# Reviewing mutations in a nanobody against adenosylmethionine decarboxylase

Target, adenosylmethionine decarboxylase from Flavobacteriales (possibly one domain of it): MLQQGTILGLHILQTLTSSKIQKLTDYESCHLFLDSLLLANKLEKVGESHFIFENKSFTTAICLKESHICIHTWPEINRVTMDVYLCNYSGNNNQKVHDISKEIAFFFEAEIVSSNEIYR

Starting nanobody, 119 residues: EVQLVESGGGLVQPGGSLTLSCAASGSTFSSLTMAWYRQAPGKKRELVAGITTRGAKLYMDSVKGRFTISRDNAKNSVYLQMNSLRAEDTAVYYCAARYANSTSSFDYWGQGTLVTVSS

Structure prediction before any mutation:
Amino acid sequence: MLQQGTILGLHILQTLTSSKIQKLTDYESCHLFLDSLLLANKLEKVGESHFIFENKSFTTAICLKESHICIHTWPEINRVTMDVYLCNYSGNNNQKVHDISKEIAFFFEAEIVSSNEIYR
Amino acid sequence: EVQLVESGGGLVQPGGSLTLSCAASGSTFSSLTMAWYRQAPGKKRELVAGITTRGAKLYMDSVKGRFTISRDNAKNSVYLQMNSLRAEDTAVYYCAARYANSTSSFDYWGQGTLVTVSS
Repeated sequence: MLQQGTILGLHILQTLTSSKIQKLTDYESCHLFLDSLLLANKLEKVGESHFIFENKSFTTAICLKESHICIHTWPEINRVTMDVYLCNYSGNNNQKVHDISKEIAFFFEAEIVSSNEIYR
Repeated sequence: EVQLVESGGGLVQPGGSLTLSCAASGSTFSSLTMAWYRQAPGKKRELVAGITTRGAKLYMDSVKGRFTISRDNAKNSVYLQMNSLRAEDTAVYYCAARYANSTSSFDYWGQGTLVTVSS
């Protein structure tokens, strides 16, 4: 149940750097990883979309009951941009946002170039 | 149109081993991401292991080091080698497939094979 004036959740936006080009160009492995990550965090996927570019970089957006996860890889500059937003509709999901963000960075074997946390 | 048939389930003692097999037909196997899911009584189905078209493997944490997924594209088959089995591994195991570029969850499922780990 939502009330007027409620902060709905934590949104983490990150730019990552990774020299592991295999990870940045393998959507299939990332997709399988994300399936496992959502199940481990008890998050329900309600839709998704992706595109794989000619250089095998990829972009993906996952719609969740609790909001979304988006990832875009830039192998030509060793970068990943991503964001994780989970609403606090039925409980506090802020720690899950942190945990998921860390797991994504770990999957890409990445370091964080920038990170912004926004409470919305 | 993709058809998946599991085999190899059964009753096994704790600490024992079992190999599950899944045979695929009706499509080009080398284009499929393959996975094993399981569902224990009263629980939601969970991803156990997955293997990509290029052979990259993923495991749920509780089975890492005990289970090994593999594929044989010549036999259109995926396998799950289960070692050091525990009672909590008791479940129906399902083979699942999707095209590697799919935008959805796994679309194709086998009928399941029961694994019971009991003294």

The site comprised a target helix, including Glu28, His31, Leu32, Asp35 and Ser36, and a strand carrying Glu48 and His50. The nanobody's first two binding loops, CDR1 and CDR2, met the helix, while CDR3 reached both helix and strand. Numbering is sequential along each chain and follows no antibody scheme.

All structures and changes in binding were computed, and none was confirmed by measurement.

## R98K

Arg98 in CDR3 became lysine. The arginine had lain against target His31, hydrogen bonded to it, and formed a salt bridge with target Asp35. Predicted binding was far weaker than that of the starting design, and no reliable bound structure emerged. Lysine kept the charge, which suggested that arginine's reach and flat, hydrogen-bonding guanidinium group mattered. The mutation was dropped.

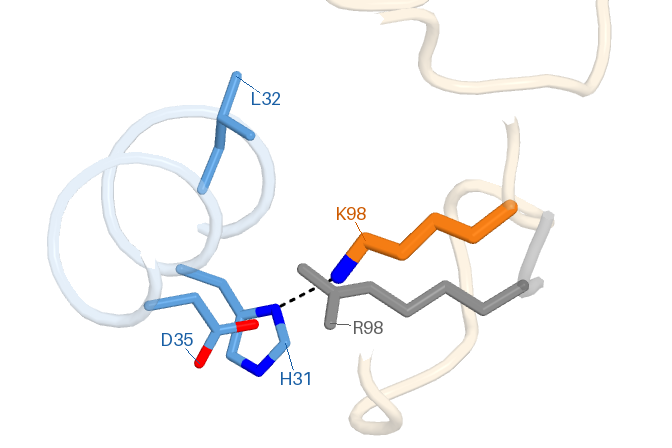
R98K is shown near target His31, Leu32 and Asp35, with the old side chain gray, the new one orange and target residues blue. These views use one predicted model apiece and draw its polar contacts as dashes; some don't hold up in repeat predictions, and the text doesn't count them.

## T52K and T103S

Thr52 in CDR2 had rested on target Glu28 and Ser29, and Thr103 in CDR3 on target His50. The sequence with lysine and serine in their respective places was predicted to bind far more loosely and was set aside. Its position on the target was uncertain. Lysine may have been too long to fit against the helix, though this pair alone could not assign the loss.

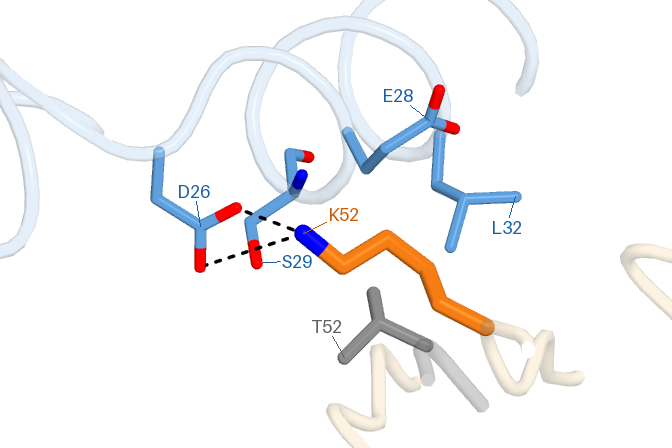
T52K is shown near target Asp26, Glu28, Ser29 and Leu32.

## T103S

Binder Thr103, which lay against target His50, became serine with no other change. The predicted consequence was stronger binding, making this the best design so far. Ser103 hydrogen bonded to His50, and losing the methyl group probably let it sit more comfortably beside the ring. The result also pointed to T52K as the likely problem in the preceding pair.

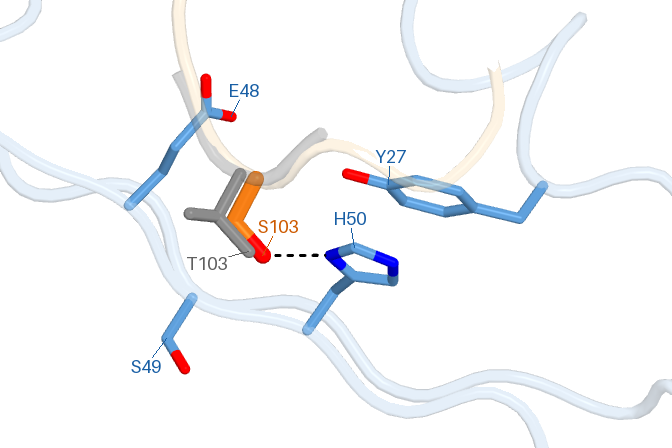
T103S is shown near target Tyr27, Glu48, Ser49 and His50.

## A100K

Ala100 in CDR3, which touched target Glu28, became lysine. This binder was expected to bind about as avidly as the best design so far, and alanine stayed. Lys100 still touched Glu28 but made no salt bridge, so merely placing an opposite charge nearby brought no apparent benefit.

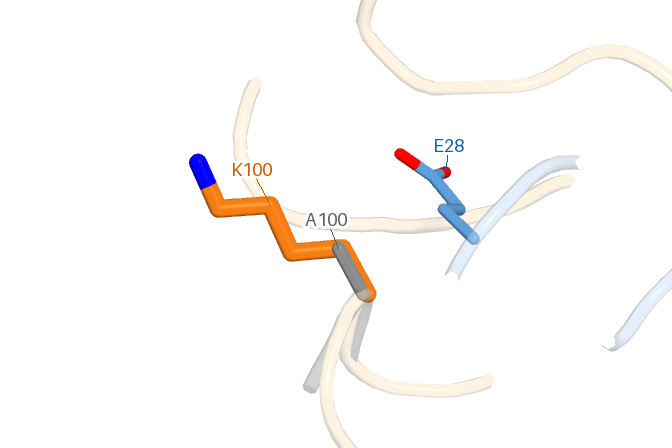
A100K is shown beside target Glu28.

## T33H, G50F and T53N

Binder Thr33 and Thr53 had both pressed against and hydrogen bonded to target Glu28, while binder Gly50 grazed target Leu32. The triple variant was predicted to associate far less readily than the best design so far and was discarded. It could not be placed reliably. The larger side chains may have crowded the helix and disrupted the bonds to Glu28, but their effects were not separated.

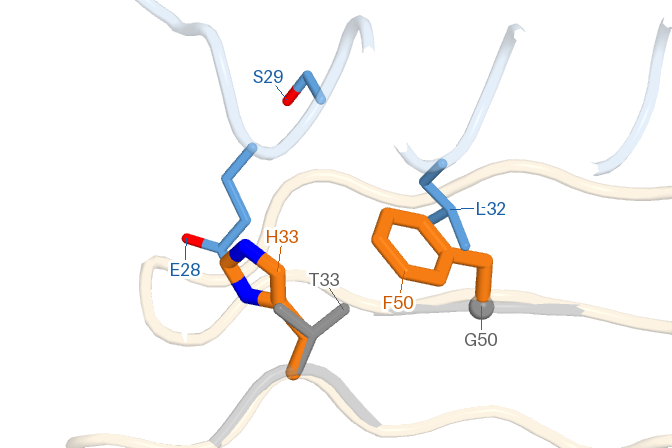
T33H and G50F are laid onto the earlier design's pose, near target Glu28, Ser29 and Leu32.

## T52R, T53R and A100Y

Binder Thr52, Thr53 and Ala100 had all contacted target Glu28, with Thr53 supplying hydrogen bonds. With arginines and a tyrosine there, the modelled complex seemed far more loosely bound, and none was kept. No dependable structure was available to explain the loss. Positive charge might attract a glutamate, but here the added bulk probably outweighed any attraction.

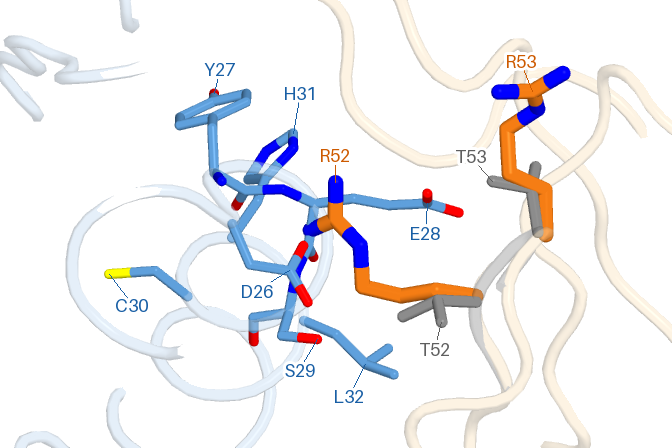
T52R and T53R are laid onto the earlier design's pose, along target Asp26 through Leu32.

## I51W, T53H and A100K

Binder Ile51 had only brushed target Leu32, whereas binder Thr53 and Ala100 sat against target Glu28. Computed binding of this variant was far weaker than that of the best design so far, with no trustworthy arrangement of the complex. Since A100K alone had been neutral, suspicion fell on the bulky tryptophan, the loss of the Thr53 hydroxyl, or both. The variant was dropped.

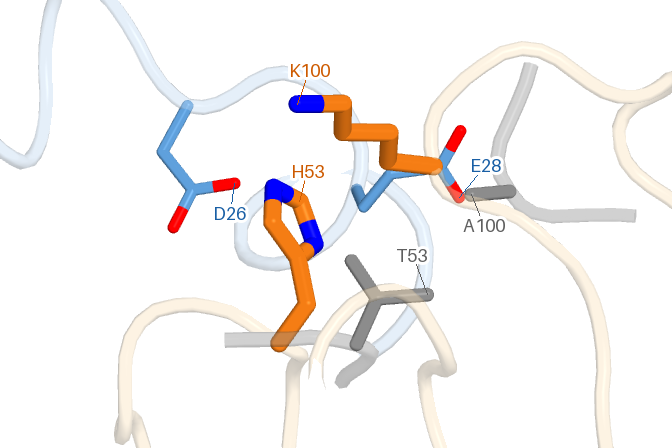
T53H and A100K are shown near target Asp26 and Glu28.

## L32Y

The binder's own Leu32, in CDR1 and scarcely in contact with target Glu28, became tyrosine. This sequence was predicted to bind about as tightly and was not adopted. Tyr32 remained peripheral. Binder Thr33 and Asn101 gained contact with target Leu32 and Ile52, respectively, while binder Arg98 lost its hydrogen bond to target His31. These shifts may have offset one another.

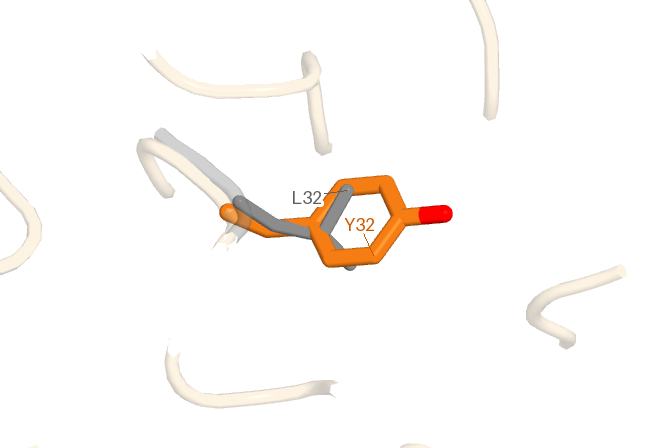
L32Y is shown with no target residue close enough to be drawn.

## S104I

Ser104 in CDR3, by then only lightly touching target His31 and Glu48, became isoleucine. The computed consequence was weaker binding, so serine stayed. Ile104 engaged those residues no better, and binder Thr33 no longer nestled against target Glu28. A branched, nonpolar side chain may have suited neither the loop's shape nor its polar surroundings.

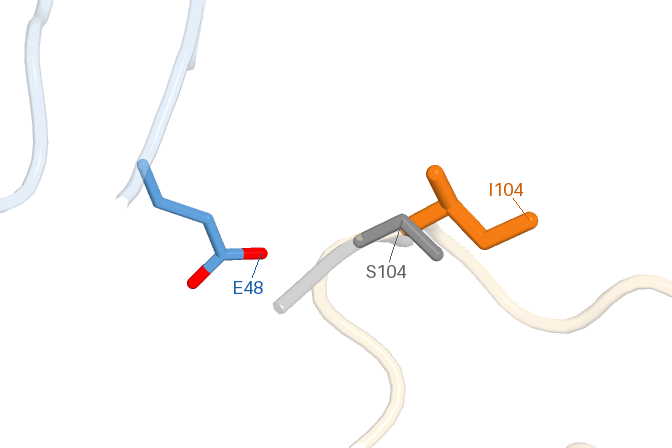
S104I is shown beside target Glu48.

## G50A and S105L

Binder Gly50 had made marginal contact with target Leu32, as had binder Ser105 with target Lys45 and Glu48. The double variant was expected to bind far less avidly than the best design so far and was rejected.

Ala50 settled against target Leu32 and binder Asn101 reached target Ile52, while Leu105 only grazed target Lys45. However, binder Leu47 and Leu58 lost their packing against target Ser36 and Phe33, respectively, and binder Ser103 lost its hydrogen bond to target His50. Either mutation might have shifted how the whole nanobody sat.

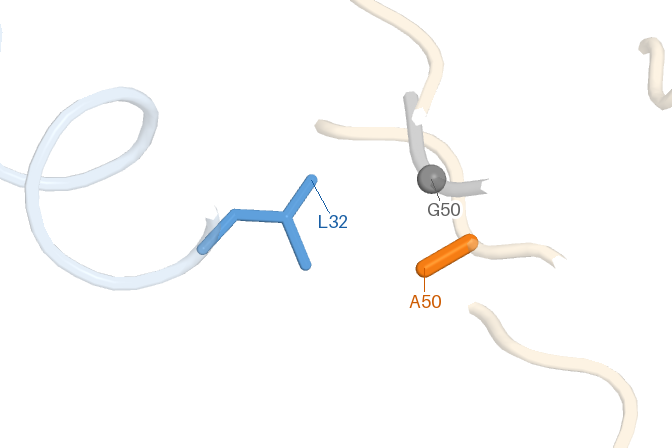
G50A is shown beside target Leu32.

## L32Y, L58A and S104G

Leu58 in CDR2 had lain on target Leu32 and Phe33. Binder Leu32 had skimmed target Glu28, and binder Ser104 had skimmed target His31 and Glu48. The variant was predicted to associate more readily, and all three mutations entered the best design so far.

Ala58 kept contact with target Leu32, Gly104 made a backbone hydrogen bond to target Glu48, and Tyr32 stayed peripheral. Binder Leu47 and Thr52 gained packing against target Asp35 and Leu32, respectively, and the backbone of binder Tyr59 bonded to target Ser36, although binder Phe106 left target Leu32. Smaller residues may have allowed closer seating, but no single mutation could be credited.

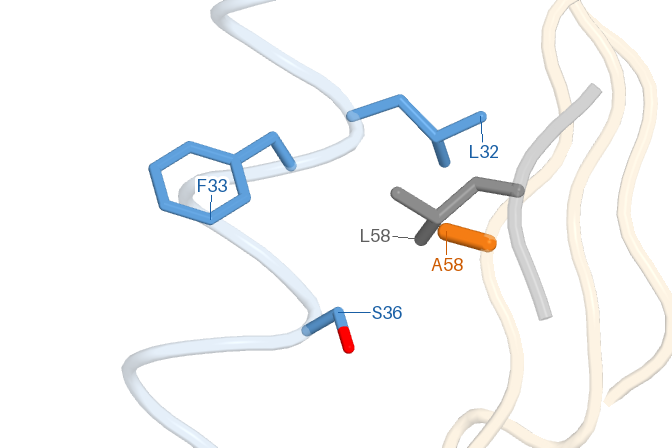
L58A is shown near target Leu32, Phe33 and Ser36.

## T33K and R54Y

Binder Thr33 had hydrogen bonded to target Glu28, while binder Arg54 hardly reached target Asp26 and Glu28. With lysine and tyrosine in their places, the computed complex seemed far more loosely bound, and its geometry was unresolved. Both were dropped. As in the variant containing T33H, replacing a short hydroxyl-bearing partner of Glu28 was a plausible but unisolated cause.

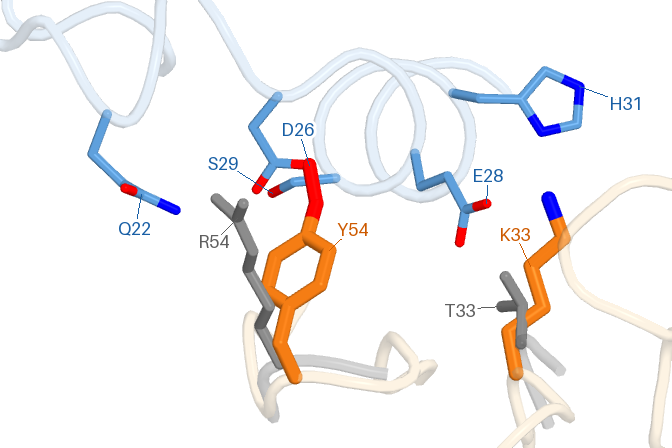
T33K and R54Y are shown near target Gln22, Asp26, Glu28, Ser29 and His31.

## T53S and S105G

Binder Thr53 had held target Glu28 through packing and through backbone and side-chain hydrogen bonds, while binder Ser105 just brushed target Glu48. Predicted binding was on par with that of the best design so far, which was retained. Ser53 kept the hydrogen bonds, although neither it nor binder Thr33 still packed against Glu28, and Gly105 remained marginal. The hydroxyl at position 53 therefore appeared more important than the methyl group.

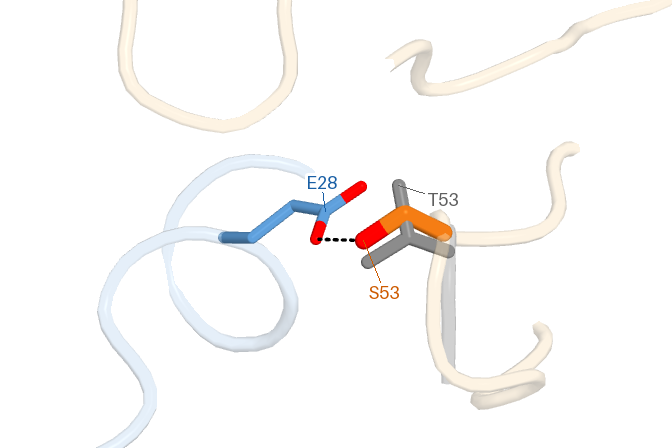
T53S is shown beside target Glu28.

## Y32R and N101I

Binder Tyr32 had lain at the fringe of target Glu28. Asn101 in CDR3 had rested on target Ile52 and made a backbone hydrogen bond to target His50. The sequence with both mutations was predicted to bind far more loosely, gave no credible bound structure, and was discarded. Branched isoleucine may have distorted CDR3, though the new arginine could also have been responsible.

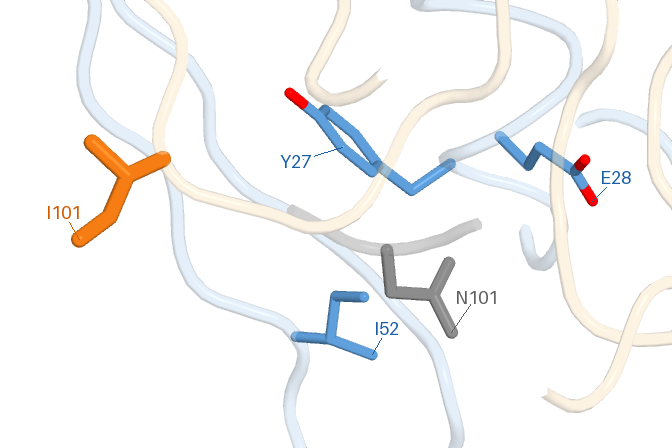
N101I is laid onto the earlier design's pose, near target Tyr27, Glu28 and Ile52.

## S103K

Binder Ser103, which hydrogen bonded to target His50, became lysine. The predicted consequence was weaker binding, and serine was kept. Lys103 lay against His50 without bonding to it, and binder Ser102 lost a backbone hydrogen bond to target His31. Together with the threonine comparison, this suggested that a very small polar residue fitted best.

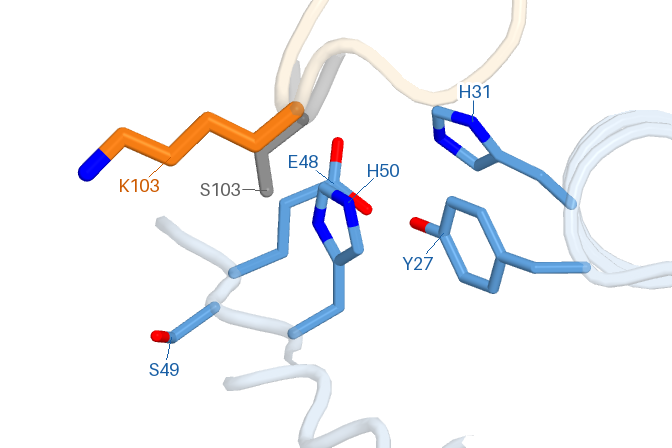
S103K is shown near target Tyr27, His31, Glu48, Ser49 and His50.

## N101D

Binder Asn101, in contact with target His50 and Ile52, became aspartate. This binder was expected to bind about as avidly as the best design so far and was not carried forward. Asp101 preserved both interactions, probably because it resembles asparagine in shape. Binder Ser103 exchanged its hydrogen bond to target His50 for packing, suggesting that this bond alone did not explain serine's advantage.

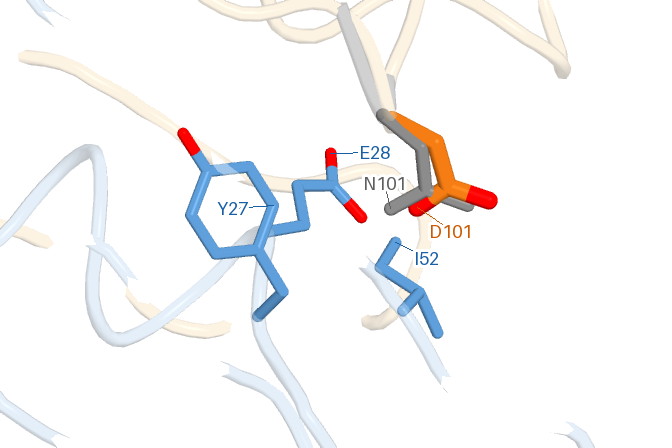
N101D is shown near target Tyr27, Glu28 and Ile52.

## A58V and G104H

Binder Ala58 had touched target Leu32, and binder Gly104 had bonded through its backbone to target Glu48. The variant was predicted to associate more readily and became the best design so far.

Val58 contacted target Leu32 and Ser36. His104 fitted against target His31, Glu48, Ser49 and His50, hydrogen bonding to His50 and the Glu48 backbone. Binder Lys44 gained a salt bridge to target Glu44, and binder Thr33 shifted its packing from target Glu28 to Leu32. Backbone hydrogen bonds from binder Tyr59 and Ser102 were lost. Histidine's flat, polar ring plausibly suited this patch better than isoleucine had, but valine may have shared in the gain.

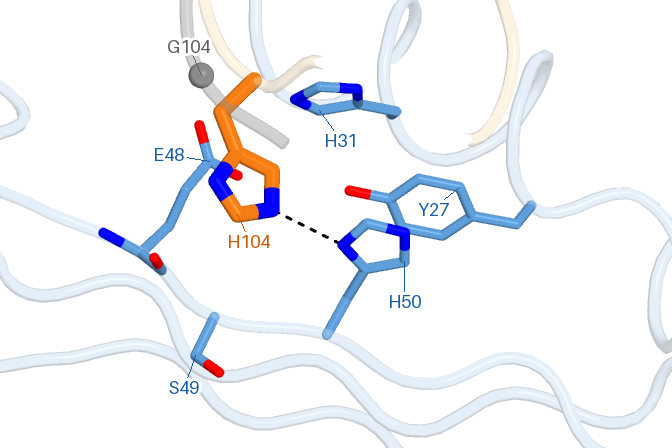
G104H is shown near target Tyr27, His31, Glu48, Ser49 and His50.

## V58G and R98G

Binder Val58 had covered target Leu32 and Ser36, while binder Arg98 engaged target His31 and Asp35. With both reduced to glycine, the modelled complex seemed far more loosely bound, and neither mutation was kept. The nanobody had no dependable placement. Losing arginine was a likely cause given R98K, although removing valine may have contributed.

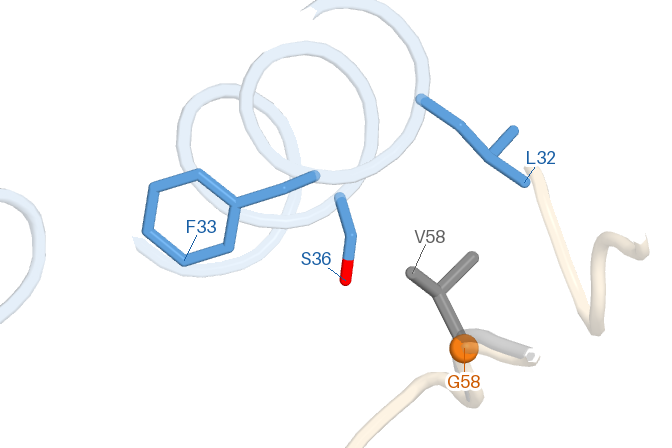
V58G is laid onto the earlier design's pose, near target Leu32, Phe33 and Ser36.

## The final design

The best design overall carried L32Y, L58V, T103S and S104H relative to the start. It was predicted to bind far more strongly than the starting nanobody, and its interface was modelled with confidence.

Final sequence: EVQLVESGGGLVQPGGSLTLSCAASGSTFSSYTMAWYRQAPGKKRELVAGITTRGAKVYMDSVKGRFTISRDNAKNSVYLQMNSLRAEDTAVYYCAARYANSSHSFDYWGQGTLVTVSS

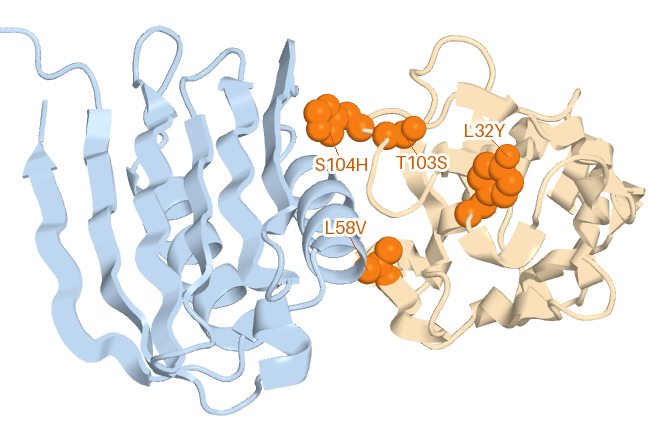
The whole final complex is shown with the target pale blue, the binder pale orange and the side chains that differ from the start as orange spheres.

## What this target wants from a binder

The predictions favored short side chains around target Glu28, with hydroxyl-bearing residues at binder positions 33 and 53 and a compact threonine at 52. They also favored arginine at binder position 98, spanning target His31 and Asp35, where lysine was no substitute. Along target Leu32 and Ser36, the improved designs paired a modest nonpolar residue at binder position 58, alanine or valine, with framework Leu47.

Toward the target strand, the predictions favored asparagine or aspartate at binder position 101 and serine at 103. Histidine at 104 linked target His31 to the strand around His50, although its benefit was seen only alongside Val58.

The clearest changes to avoid were lysine at binder position 98 or 103 and isoleucine at 104, each of which weakened predicted binding on its own. Every variant that enlarged binder position 33, 50, 51, 52 or 53 also fared far worse, though always with other mutations present. Adding positive charge near target Glu28 never improved predicted binding, so close fit and well-placed hydrogen bonds appeared to matter more.